Client: The target is the putative toxin Rv3098A/RVBD_3098A from Mycobacterium tuberculosis: MVIRGAVYRVDFGDAKRGHEQRGRRYAVVISPGSMPWSVVTVVPTSTSAQPAVFRPELEVMGTKTRFLVDQIRTIGIVYVHGDPVDYLDRDQMAKVEHAVARYLGL

The starting antibody Fv, with VH and VL each numbered sequentially, is: VH: QVQLVQSGAEVKKPGASVKVSCKASGYTFTSHVIHWVRQAPGQGLEWMGYIDPDKGKAKYNEKFKGKATMTSDTSASTAYMELSSLRSDDTAVYYCARFDLDLFGFAYWGQGTTVTVSS VL: DIVMTQSPSTLSASVGDRVTITCKASQSIDSELAWYQQKPGKAPKLLISDASKRQSGVPSRFSGSGSGTEFTLTISSLQPDDFATYFCQQMLLGVSTFGQGTKLEIK

Consultant: All structures and binding effects here come from computation, not measurement.

Client: The first design changes VH Ser31 to Tyr and VL Ser31 to Glu. The VH serine grazes target Lys64, and the VL serine hydrogen-bonds to target Arg9. What happens?

Consultant: The pair is about level by the score, so the starting design remains the parent. The new pose is too uncertain to interpret.

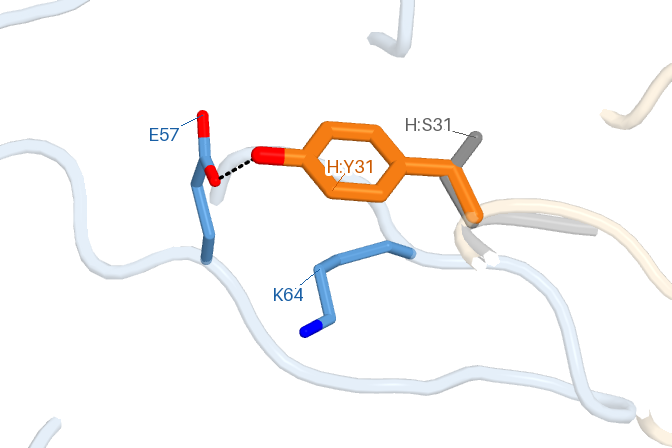
VH Ser31 to Tyr near target Glu57 and Lys64, with the old binder overlaid on the new pose, the old side chain gray, the new orange and the target blue. Throughout, dashed lines are the polar contacts of just the one model drawn; the discussion ignores those that don't recur across predictions.

Client: What about VL Gly94 to Glu? The glycine lightly touches target Met61, Gly62, Val85 and Asp86.

Consultant: That is predicted to be harmful. No reliable pose emerges, though there may be little room here for a side chain.

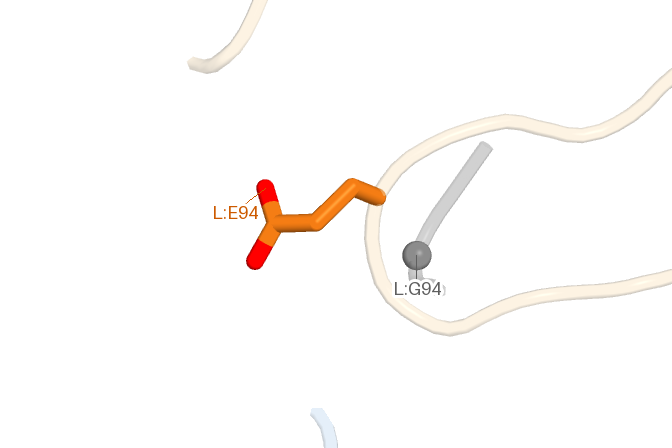
VL Gly94 to Glu, with the old binder overlaid on the new pose.

Client: VH Asp54 forms a salt bridge with target Lys64 but lies near the like-charged Glu57. How does Asp54 to Gln fare?

Consultant: It is inferior by the score. Losing the bridge could contribute, but without a dependable pose the cause stays open.

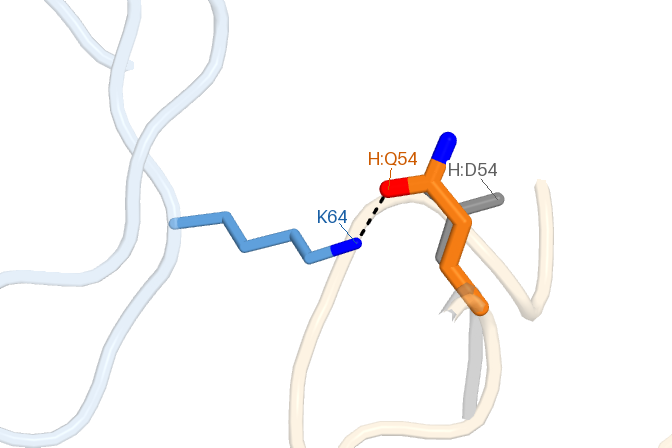
VH Asp54 to Gln, with target Lys64.

Client: And VH Val33 to Leu, in CDR-H1? The valine rests against target Gly62.

Consultant: This design is far superior by the score and becomes the parent. Leucine reaches target Glu59, Gly62, Thr63 and Lys64, so its extra length probably fills space that valine leaves empty. Nearby, VH Lys55 gains a hydrogen bond to the target's Glu57 backbone, while VH Tyr50 loses one to Glu59.

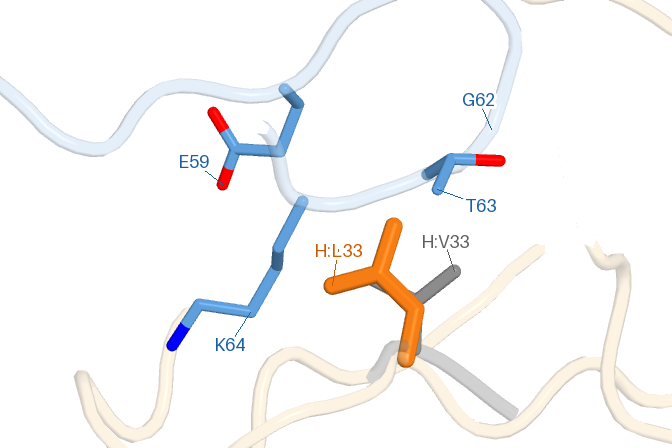
VH Val33 to Leu, with target Glu59, Gly62, Thr63 and Lys64.

Client: Suppose we change that VH Leu33 to Thr, along with VL Glu32 to Asp? The glutamate pairs with target Arg9 and Arg24, hydrogen-bonds to Tyr26 and touches Val85.

Consultant: Together they are predicted to be harmless, with no gain, so the parent stays. The pose shifts, leaving threonine against target Gly62 and aspartate paired with Arg9. New contacts elsewhere, including a backbone hydrogen bond between VH Ser31 and target Lys64, may offset the losses.

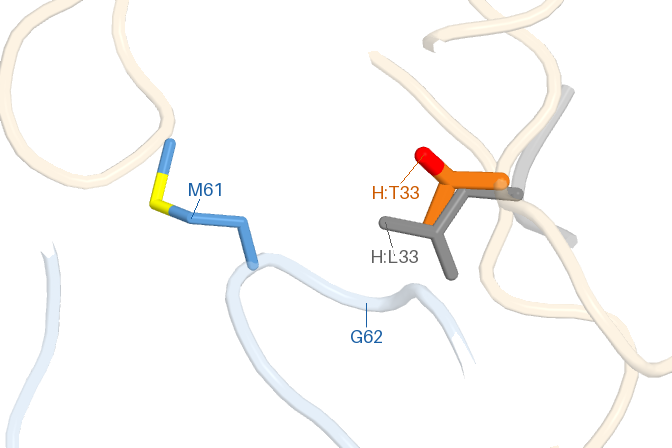
VH Leu33 to Thr near target Met61 and Gly62, with the old binder overlaid on the new pose.

Client: In CDR-L3, VL Leu93 bonds backbone to backbone with target Val85 and lies against Asp86 and Tyr87. What does Leu93 to Phe do?

Consultant: It is predicted to be helpful and is carried forward. Phenylalanine keeps those contacts and also packs against target Pro84 and Val85. The broad ring likely covers this strand more fully.

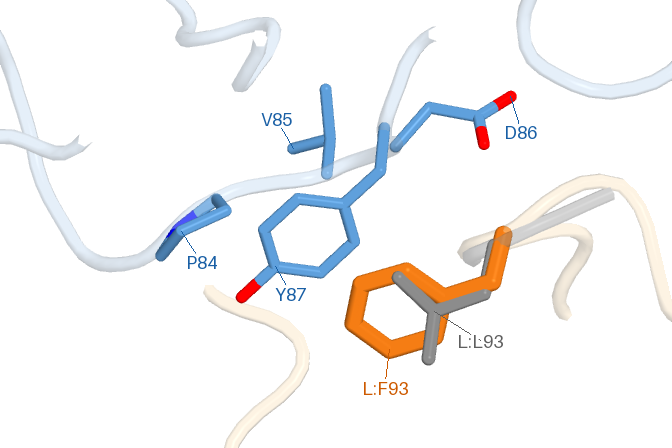
VL Leu93 to Phe, with target Pro84, Val85, Asp86 and Tyr87.

Client: How about VL Ser31 to Thr, where the serine hydrogen-bonds to target Arg9?

Consultant: The score hardly moves, and the parent keeps serine. Threonine only brushes target Arg9 and Arg24, which suggests that the hydrogen bond matters little.

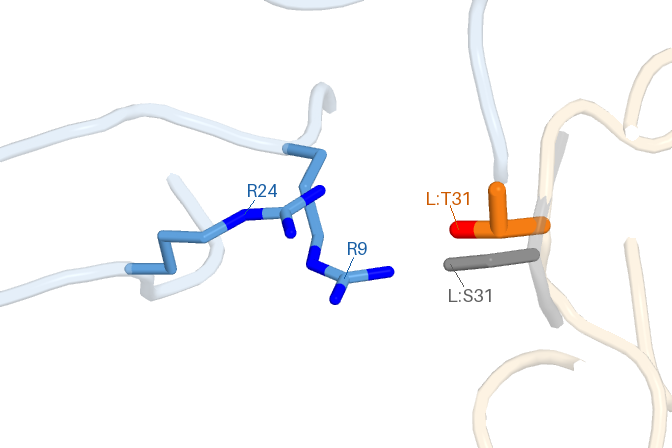
VL Ser31 to Thr, with target Arg9 and Arg24.

Client: VH Leu33 contacts target Glu59 and Gly62 through Lys64. What comes of Leu33 to Tyr?

Consultant: By the score it is inferior, so leucine stays. Tyrosine loses target Thr63, and VH Tyr50 and Asp52 each lose some packing. The large ring may crowd its neighbors.

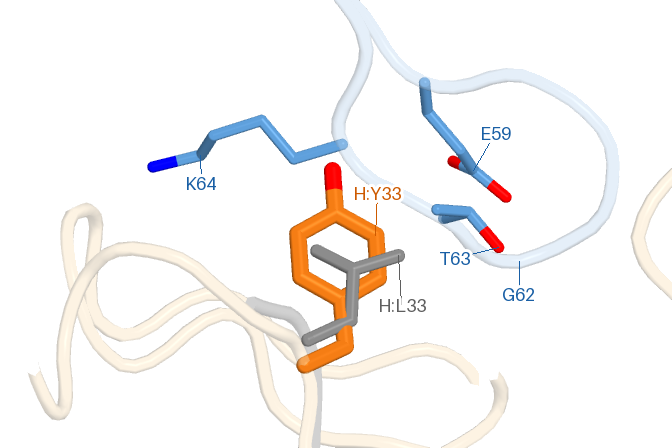
VH Leu33 to Tyr, with target Glu59, Gly62, Thr63 and Lys64.

Client: In CDR-L1, what if VL Asp30 to Asn accompanies VL Ser31 to Thr? In the parent, the aspartate just grazes target Arg9, while the serine hydrogen-bonds to it.

Consultant: The combination is superior by the score, and both changes enter the parent. Asparagine sits against target Gly82 and hydrogen-bonds to the Asp83 backbone, while threonine scarcely reaches Arg9. Threonine alone makes little difference, so the gain plausibly comes from removing a negative charge beside target Asp83, although no design isolates the asparagine.

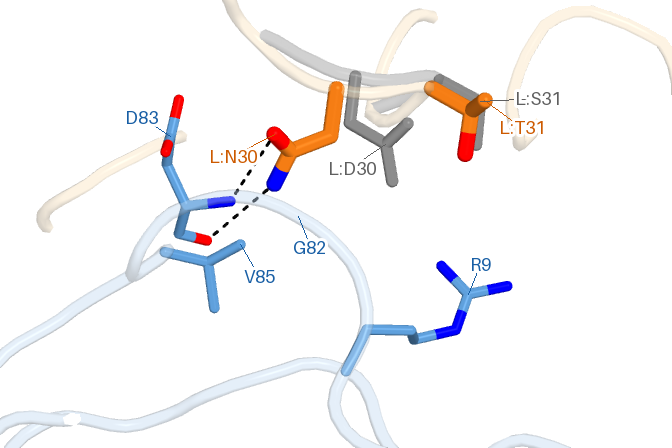
VL Asp30 to Asn and Ser31 to Thr, with target Arg9, Gly82, Asp83 and Val85.

Client: VL Met91 lies against target Met61 and Gly62. Does Met91 to Phe matter?

Consultant: It is predicted to be harmless but is not adopted. The ring touches the same residues, so either hydrophobic side chain seems to serve.

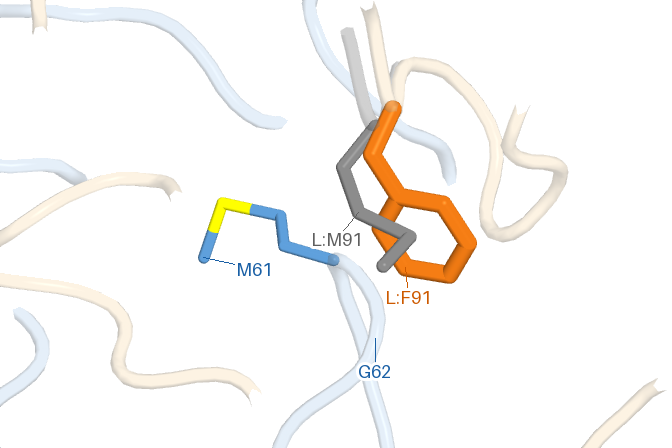
VL Met91 to Phe, with target Met61 and Gly62.

Client: And VL Gly94 to Trp? The glycine now makes only glancing contact with target Met61, Gly62 and Asp86.

Consultant: That design is far inferior by the score and has no trustworthy pose. Taken with the glutamate result, it suggests that this loop needs glycine's small size or backbone freedom.

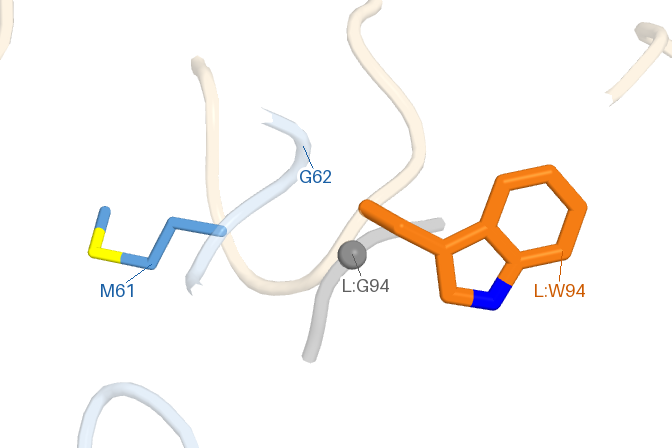
VL Gly94 to Trp, with target Met61 and Gly62.

Client: VL Asn30 touches target Gly82 and bonds to the Asp83 backbone. What about Asn30 to Lys?

Consultant: The change is predicted to be harmful. Lysine hydrogen-bonds to the backbones of target His81 and Asp83 but gives up the Gly82 packing, and VL Glu32 loses packing against target Tyr26 and Val85. A long side chain may unsettle the loop's fit.

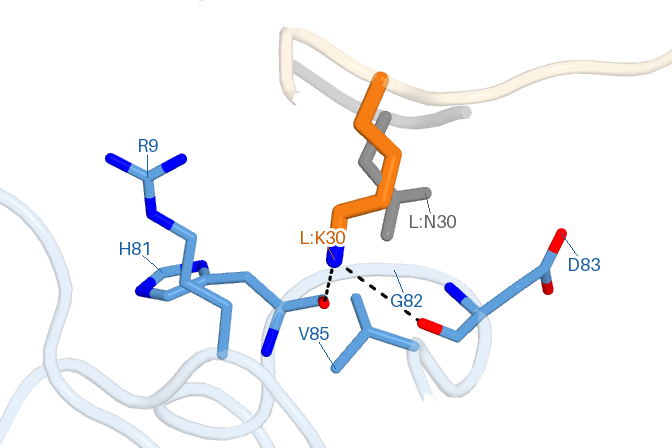
VL Asn30 to Lys, with target His81, Gly82 and Asp83.

Client: In CDR-H3, VH Leu101 nestles against target Tyr26, Met61 and Thr63. How does Leu101 to Trp compare?

Consultant: It is inferior to the parent by the score. Tryptophan touches more of the target, adding Thr47, Val60, Thr65 and a hydrogen bond to the Arg24 backbone. However, it loses Met61, and VH Asp102 loses its bond to target Thr47, so the bulk probably displaces better contacts.

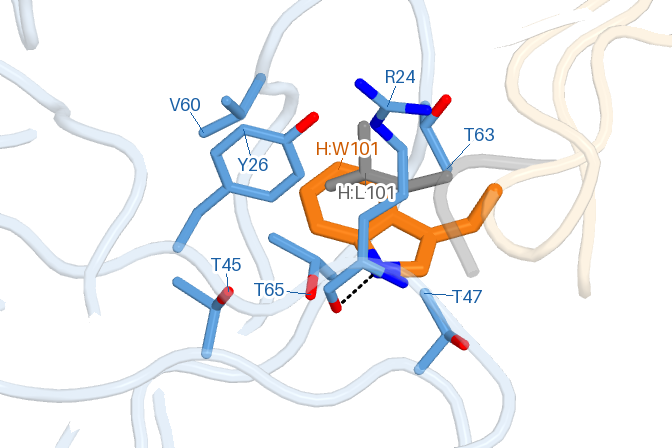
VH Leu101 to Trp, with target Arg24, Tyr26, Thr47, Val60, Thr63 and Thr65.

Client: What of VL Ser28 to His with VL Leu92 to Val? The serine skims target Asp83, and the leucine leans on Val85.

Consultant: The design roughly ties with the parent, which stays. Histidine hydrogen-bonds to target Asp83 and valine keeps the Val85 contact, but their separate effects are unknown.

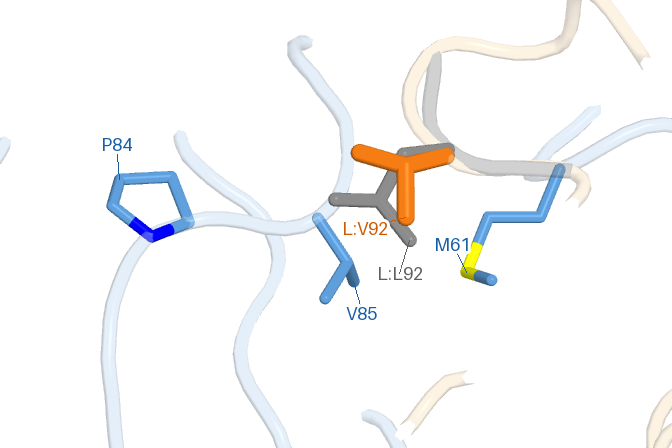
VL Leu92 to Val, with target Met61, Pro84 and Val85.

Client: VL Glu32 now pairs with target Arg9, hydrogen-bonds to Tyr26 and packs against Tyr26, Met61 and Val85. What follows from Glu32 to Asn?

Consultant: This one is predicted to be harmful. Asparagine hydrogen-bonds to target Arg9 and Tyr26 but loses the salt bridge and the packing. Charge likely matters, since aspartate keeps the Arg9 bridge and is tolerated in the earlier paired design.

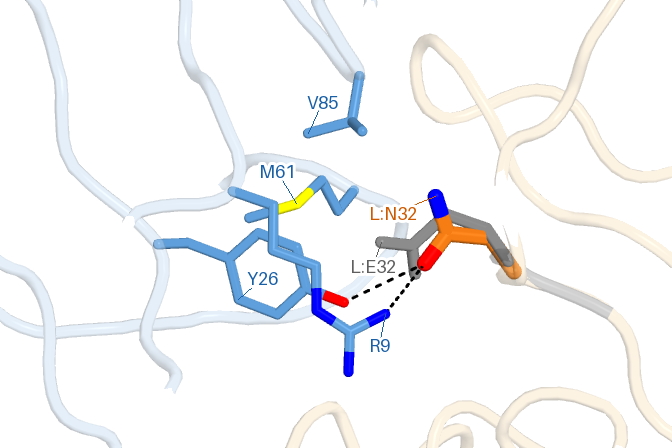
VL Glu32 to Asn, with target Arg9, Tyr26, Met61 and Val85.

Client: And VH Asp54 to Thr, at the CDR-H2 salt bridge with target Lys64?

Consultant: It comes out about even by the score, so aspartate stays. Threonine hydrogen-bonds to target Lys64 instead. Given the glutamine result, a short polar side chain may matter more here than charge.

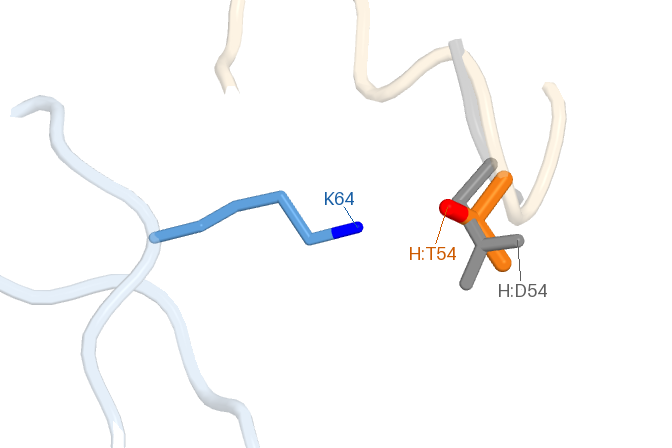
VH Asp54 to Thr, with target Lys64.

Client: Which design is best overall?

Consultant: It combines VH Val33 to Leu with VL Asp30 to Asn, Ser31 to Thr and Leu93 to Phe. It is far superior to the start by the score, and its interface is predicted with moderate confidence. Its sequence is: VH: QVQLVQSGAEVKKPGASVKVSCKASGYTFTSHLIHWVRQAPGQGLEWMGYIDPDKGKAKYNEKFKGKATMTSDTSASTAYMELSSLRSDDTAVYYCARFDLDLFGFAYWGQGTTVTVSS VL: DIVMTQSPSTLSASVGDRVTITCKASQSINTELAWYQQKPGKAPKLLISDASKRQSGVPSRFSGSGSGTEFTLTISSLQPDDFATYFCQQMLFGVSTFGQGTKLEIK

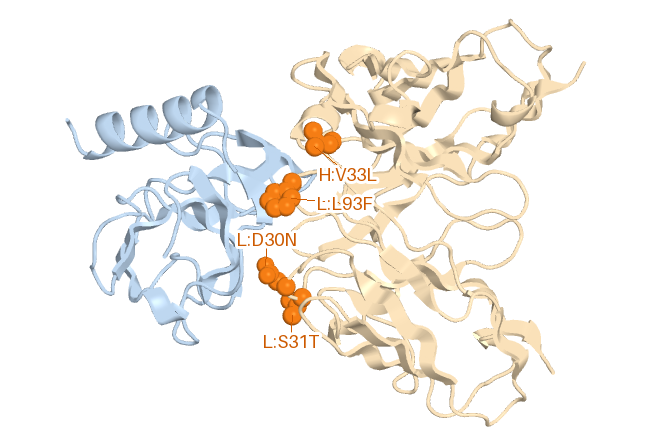
The final complex, with the target pale blue, the binder pale orange and the side chains that differ from the start as orange spheres.

Client: So what does this target want from a binder?

Consultant: The predictions favor hydrophobic side chains sized to fit: leucine at VH 33 against target Glu59 and Gly62 through Lys64, phenylalanine at VL 93 along target Val85 through Tyr87, and leucine at VH 101 against target Tyr26 and Met61. Among polar positions, they favor an acid at VL 32 for target Arg9, a short polar residue at VH 54 for target Lys64, and asparagine at VL 30, alongside threonine at VL 31, for the target's Asp83 backbone.

They disfavor large aromatics at VH 33 and VH 101, lysine at VL 30, and replacing VL Gly94. Extra contacts alone do not ensure better predicted binding, especially when neighboring residues lose theirs.